Substitutions in a nanobody designed against ribosomal protein bL21

Target, large ribosomal subunit protein bL21: MYAIIESGGKQYKVQEGSAINVEKLDAEVGTTVEISKVLLVGNDGKVTVGTPVVEGSKVVAKILEHGKAKKVIAFRYKPKKHVRVKKGHRQPYTKIAIESISI

Starting nanobody: QLQLVESGGGLVQPGGSLRLSCEASGFIFSSHAMYWYRQAPGKQRELVAFISARGGPNYADSVKGRFTISRDNAKNTVYLQMNSLRPEDTAIYYCAKNSSPRPGSKLYWGKGTPVTVSS

Predicted starting complex, target first:
Amino acid sequence: MYAIIESGGKQYKVQEGSAINVEKLDAEVGTTVEISKVLLVGNDGKVTVGTPVVEGSKVVAKILEHGKAKKVIAFRYKPKKHVRVKKGHRQPYTKIAIESISI
Amino acid sequence: QLQLVESGGGLVQPGGSLRLSCEASGFIFSSHAMYWYRQAPGKQRELVAFISARGGPNYADSVKGRFTISRDNAKNTVYLQMNSLRPEDTAIYYCAKNSSPRPGSKLYWGKGTPVTVSS
Repeated sequence: MYAIIESGGKQYKVQEGSAINVEKLDAEVGTTVEISKVLLVGNDGKVTVGTPVVEGSKVVAKILEHGKAKKVIAFRYKPKKHVRVKKGHRQPYTKIAIESISI
Repeated sequence: QLQLVESGGGLVQPGGSLRLSCEASGFIFSSHAMYWYRQAPGKQRELVAFISARGGPNYADSVKGRFTISRDNAKNTVYLQMNSLRPEDTAIYYCAKNSSPRPGSKLYWGKGTPVTVSS
């Protein structure tokens, strides 16, 4: 069984036992969260597609850590000022453990 | 009463093996994810492995390929098979579960079982 979940405007494919980095969540490390934006569930070759979410489904996850991703350089052009701006950025993330997927 | 009782720790030489057990009671074991953490002297507790209710395992990078988590729902027990042990694996090992299913719940911890890996 797997699910496609949405969190922080991004989508993730998960199964029970997954540990993934998602857009930062405002939750304390060691606590659980419930993700109700489940877009799709695949189970034994059958696919249930949400419209827009799969009703009655949820994913229970545990907050493992908060951190920042590898540094990336965001390059922006500002046409009105004819200036290029180089900006370093590390995307905040939350690592979560997928404990259960229920339909 | 909710209980998590770890056993199987001890003194072992580098390259050796131990099997830890955590016997659980006071909740529906088969419906819960179970966790192994460890705490070395002077360090914060760190996740070692977890296993979902349906048996999906996950491991910290430092133990992948050496440790295996498993569960036996008939015995309400989660196991940690530790192979190719290193001195860095020396710690108190704790079994844990979520204290409740509600968002924001904290972990419930066992008392721990000490593991010492030394030559």

The site lies mainly on target strands, including G17 to A19, G30 to T32, K62, L64 and A97 to E99, with acidic E16 and E28 in loops. Numbering is sequential along each chain and follows no antibody scheme. All structures and changes in binding here are predicted, and none is measured. Each mutant is made from the template, the best design so far, which at first is the starting nanobody.

Judged against the template, the CDR2 mutant F50->Y/A53->T has a far looser predicted hold. Binder F50 rests on target G17 and A97, while binder A53 only grazes target E99. The added bulk may crowd these spots, but the mutant cannot be placed reliably, and neither substitution can be singled out.

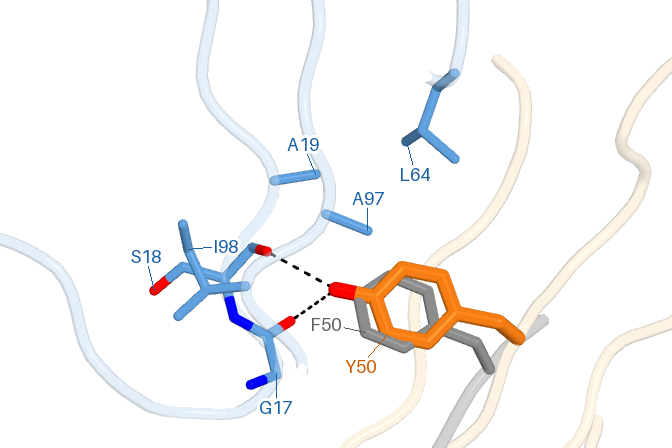
Binder F50->Y with target G17, S18, A19, L64, A97 and I98, with the old side chain gray, the new one orange and target residues blue. In every panel, a dashed line is a polar contact in that particular model; the text counts only contacts that most of the models share.

Grafting R54->K/P103->S onto the template loosens its predicted grip. In CDR2, R54 forms a salt bridge with target E16 and a hydrogen bond to the target I101 backbone; in CDR3, P103 lies against target E34. Lysine keeps the charge with fewer hydrogen-bond donors, and serine gives up proline's rigidity. Either could matter, but the mutant's contacts are uncertain.

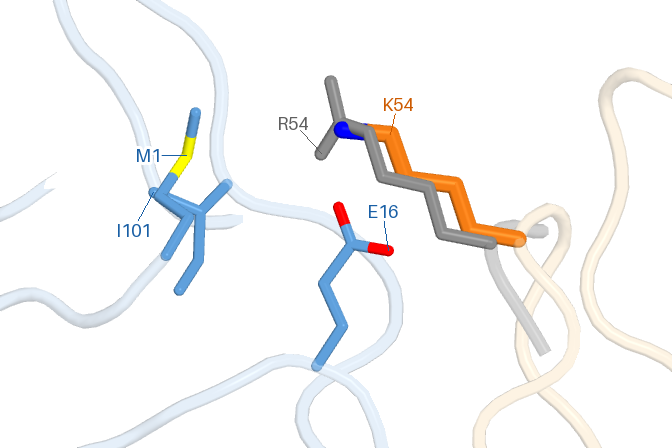
Binder R54->K with target M1, E16 and I101.

The CDR3 pair N98->H/G104->L is a large predicted regression from the template. Binder N98 hydrogen-bonds to target K62 and E99, and binder G104 pairs backbone to backbone with target T32. Larger side chains might disrupt this close approach, though there is no dependable model of the mutant to check.

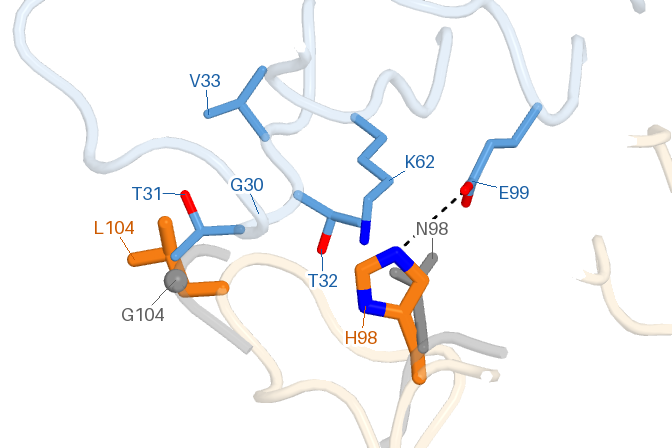
Binder N98->H/G104->L with target G30 to V33, K62 and E99.

With N98->L alone, the predicted hold is far looser than the template's. No convincing bound arrangement emerges, but this time the loss belongs to one position. A bulky hydrocarbon plausibly fits poorly beside the charged target residues K62 and E99.

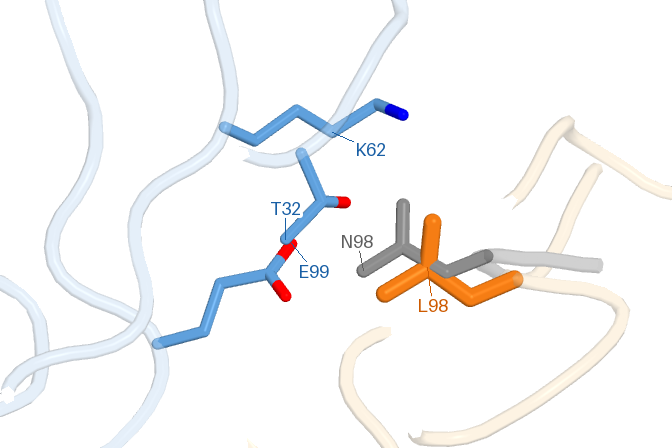
Binder N98->L with target T32, K62 and E99.

Introducing N58->S/S105->T greatly loosens the template's modelled grip. N58 in CDR2 hydrogen-bonds to the target G17 backbone, and S105 in CDR3 bonds to target T32 through both backbone and side chain. Serine may be too short at 58, or threonine too branched at 105; the mutant's uncertain placement leaves both possibilities open.

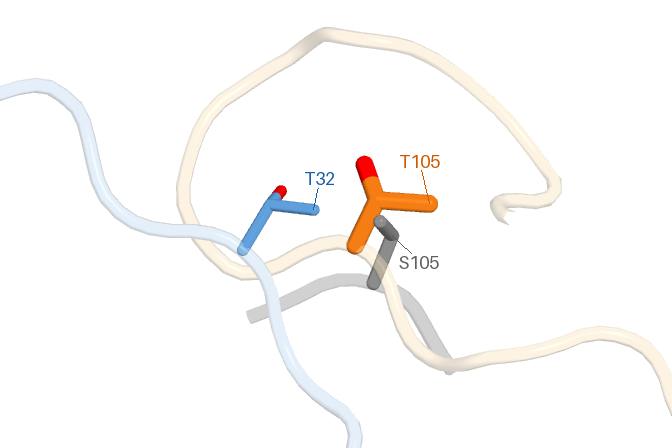
Binder S105->T with target T32.

L107->F, in CDR3, is a large predicted improvement on the template. Leucine leans on target K62, whereas phenylalanine reaches target G30 too, and binder S105 gains backbone hydrogen bonds to target T32 and K62. The broad ring probably covers the lysine's hydrocarbon stem and the open surface at the glycine, helping seat the loop. This mutant becomes the template.

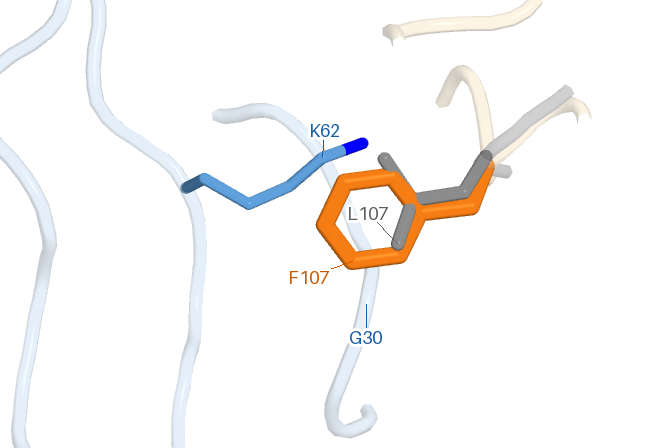
Binder L107->F with target G30 and K62.

Against this new template, the CDR2 mutant S52->D has a far looser computed hold. Serine sits against target E16, while aspartate merely brushes target G17, suggesting repulsion between the two acids. The surrounding interface shifts as well: binder A33 and Y35 lose their packing against target E99, and binder Y35 trades packing on target K62 for L64.

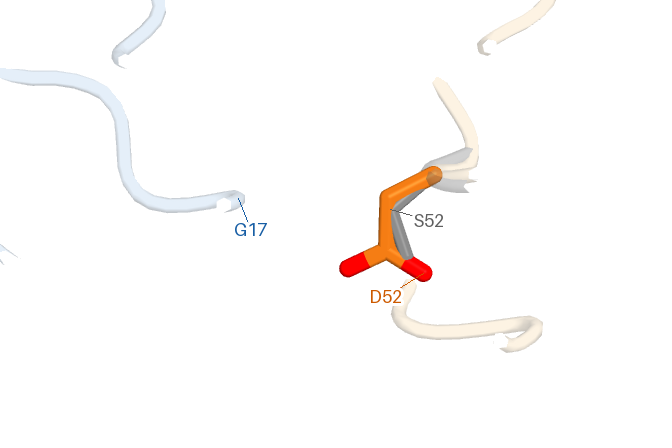
Binder S52->D with target G17, the old binder laid onto the new pose.

Grafting S52->Y/S105->D onto the template greatly weakens its predicted grip. Both small serines lie close to the target, one at its E16 and the other at its T32 and K62. A large ring or a new charge could be hard to accommodate, but the modelled complex is too doubtful to say how.

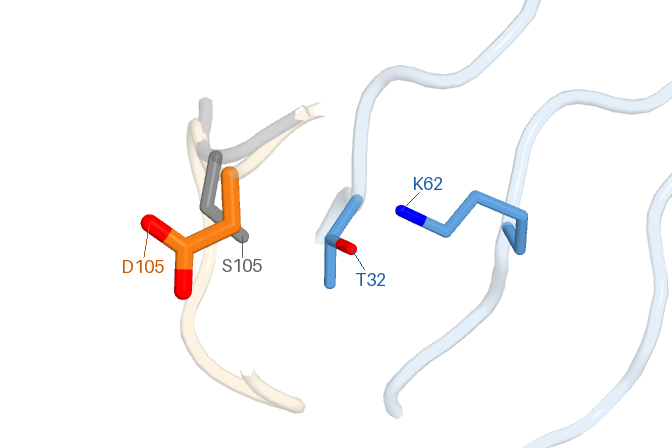
Binder S105->D with target T32 and K62.

F50->L is a large regression in predicted binding. In the template, the binder's ring spans target G17, A19 and A97, small residues that suit a flat aromatic face. Branched leucine presumably covers them less well, although its position cannot be established.

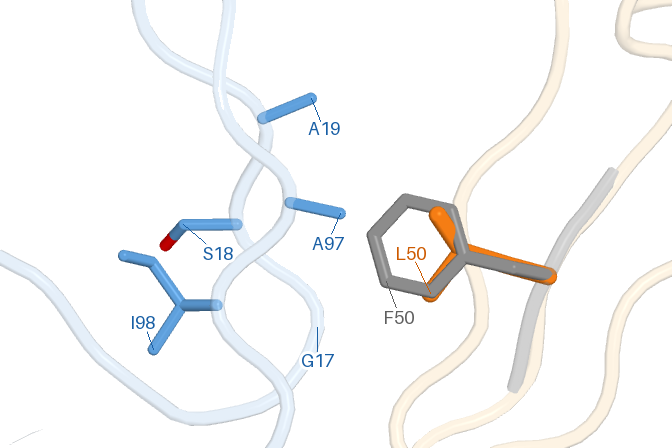
Binder F50->L with target G17, S18, A19, A97 and I98, the mutant laid onto the earlier design's pose.

Judged against the template, S105->D alone has a far looser predicted hold. The backbone bonds to target T32 and K62 survive, but the side-chain bond to T32 disappears, as does the bond from binder R54 to target I101. Serine's hydroxyl can donate a hydrogen bond and aspartate's carboxylate cannot, which may explain the loss. This substitution could also account for the earlier S52->Y/S105->D result, so the tyrosine's own effect remains unknown.

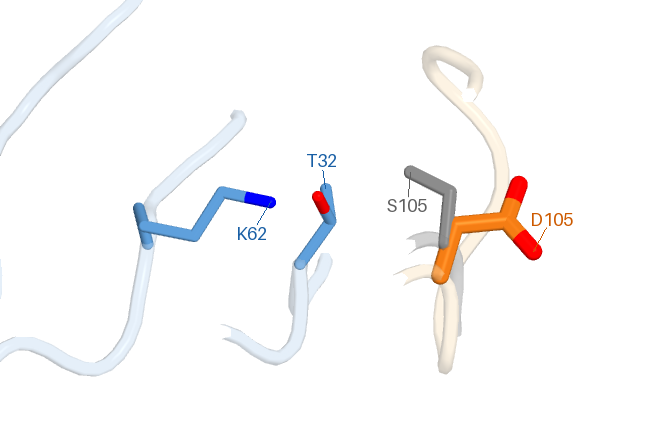
Binder S105->D with target T32 and K62.

Adding H32->N/P57->A to the template improves its predicted grip. Binder position 32, in CDR1, has no consistent target contact before or after, and position 57, in CDR2, only skims target G17 in both. Elsewhere, binder N98 gains packing against target K62 and the binder K106 backbone bonds to that lysine, while binder R54 loses its bond to target I101. The substituted residues' own contacts do not explain the gain, and neither can take sole credit. Both are carried forward.

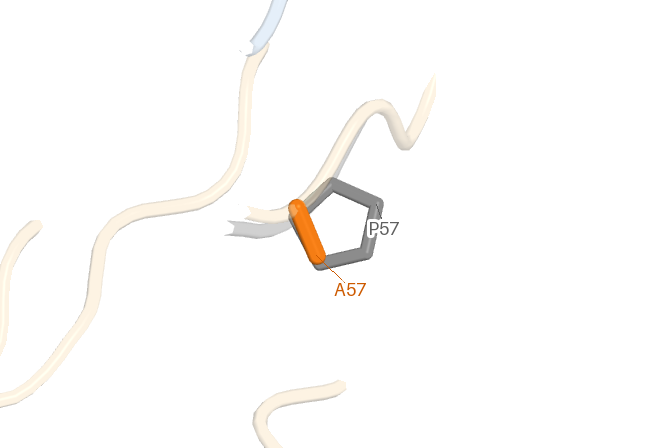
Binder P57->A, with no target residue close enough to be drawn.

N98->P brings essentially no predicted change from the template. Asparagine hydrogen-bonds to target T32, K62 and E99, which proline scarcely reaches, and binder S105 also loses a backbone bond to target T32. The asparagine's bonds therefore seem dispensable, or perhaps proline repays their loss by stiffening the loop. This suggests that leucine's trouble here is more its size or shape than missing bonds. The template keeps N98.

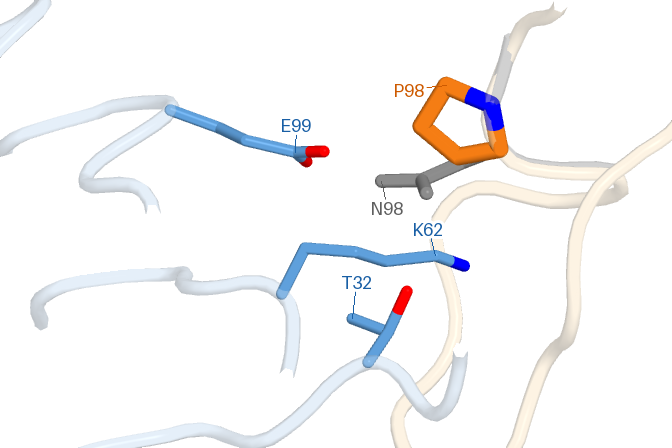
Binder N98->P with target T32, K62 and E99.

Compared with the template, N98->L/K106->G has a far looser modelled hold. K106 in CDR3 makes a salt bridge with target E28 and hydrogen bonds to target T31 and K62. Glycine removes the charge and adds flexibility, but the mutant yields no trustworthy complex. Since N98->L is already costly alone, the lysine's contribution is unresolved.

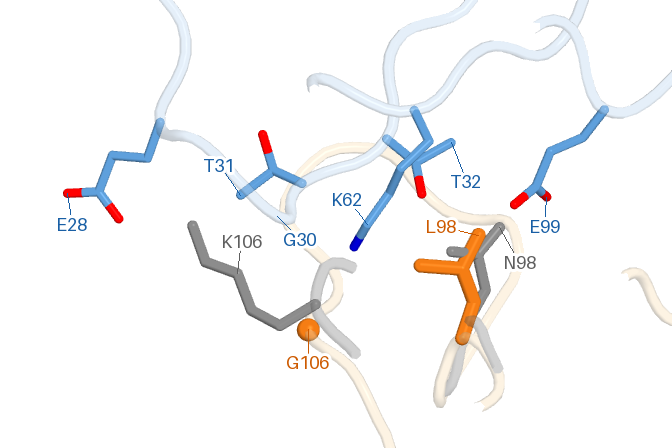
Binder N98->L/K106->G with target E28, G30 to T32, K62 and E99.

Putting F107->L into the template greatly loosens its predicted grip. Leucine keeps contact with target K62 but no longer reaches G30, and binder N98 loses its bond to target T32 and its packing on K62. New backbone bonds from binder R102 and G104 to target T32 evidently do not compensate. The reversal supports the ring's value in a second background.

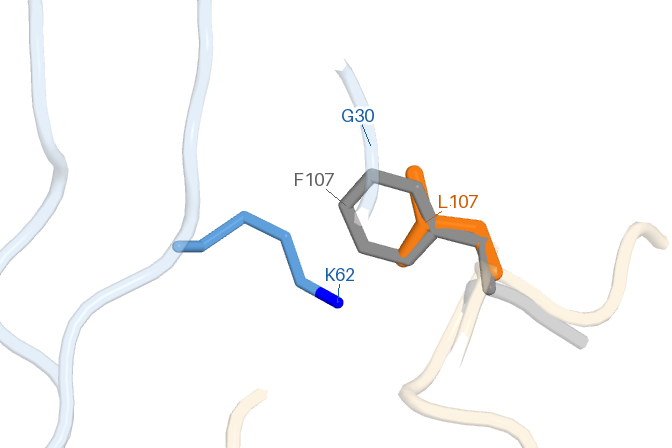
Binder F107->L with target G30 and K62.

S52->T is a predicted improvement on the template. Threonine retains the contact with target E16 and adds one with target E99, although binder Y35 loses contact with target A97 and binder S105 loses a backbone bond to target T32. The extra methyl likely fills space between the glutamates without bringing aspartate's negative charge. This mutant becomes the template.

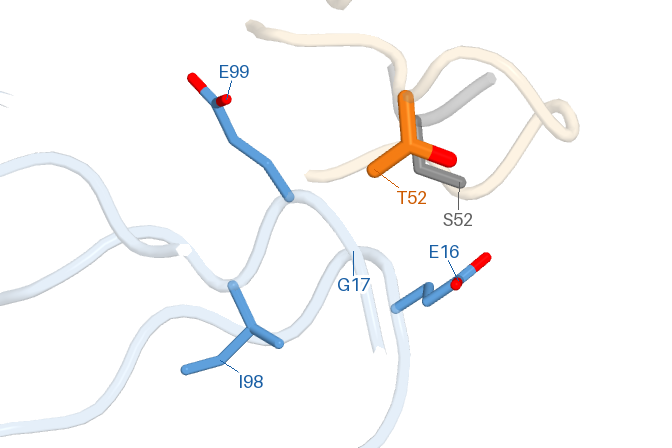
Binder S52->T with target E16, G17, I98 and E99.

Judged against that template, the predicted hold of F107->Y is neither appreciably firmer nor looser. Both rings lie against target G30 and K62, although binder Y35 loses its packing on target E99. The ring seems to be what counts, with the hydroxyl offering no clear advantage. The template keeps F107.

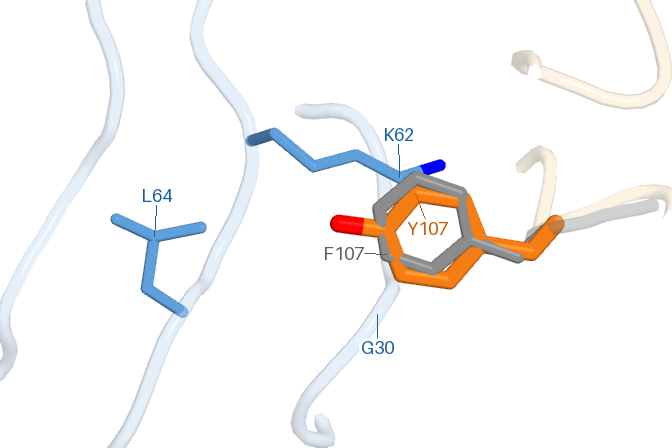
Binder F107->Y with target G30, K62 and L64.

The best design overall carries H32->N/S52->T/P57->A/L107->F. It is predicted to bind far better than the starting nanobody, and its interface is modelled with confidence.

Its sequence: QLQLVESGGGLVQPGGSLRLSCEASGFIFSSNAMYWYRQAPGKQRELVAFITARGGANYADSVKGRFTISRDNAKNTVYLQMNSLRPEDTAIYYCAKNSSPRPGSKFYWGKGTPVTVSS

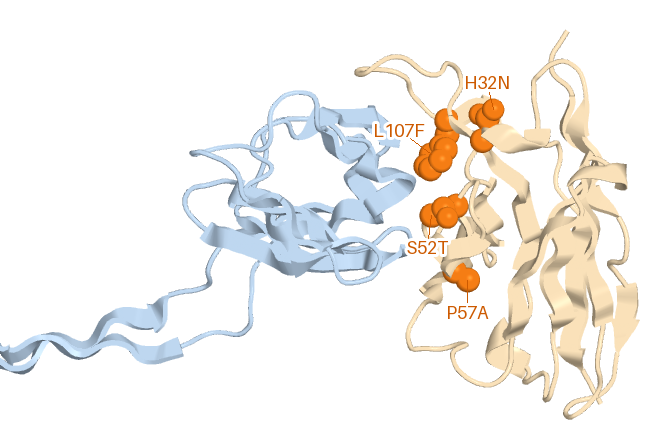
The whole final complex, with the target pale blue, the binder pale orange and side chains that differ from the start as orange spheres.

The predictions favor a binder with two aromatic anchors: phenylalanine at 50 over target G17, A19 and A97, and phenylalanine or tyrosine at 107 over target G30 and K62. They favor small, neutral hydroxyl side chains at binder positions 52 and 105, with threonine between target E16 and E99 and serine beside target T32, where the CDR3 backbone pairs with the target strand. Binder position 98 suits a compact residue, asparagine or proline, and binder N32 and A57 are favored as a pair.

The best model also keeps binder R54 and K106 opposite target E16 and E28, binder N58 at the target G17 backbone, and binder Y35 against target K62 and E99, though no mutant isolates their importance. The predictions argue against aspartate at binder position 52 or 105 and against leucine at 50, 98 or 107.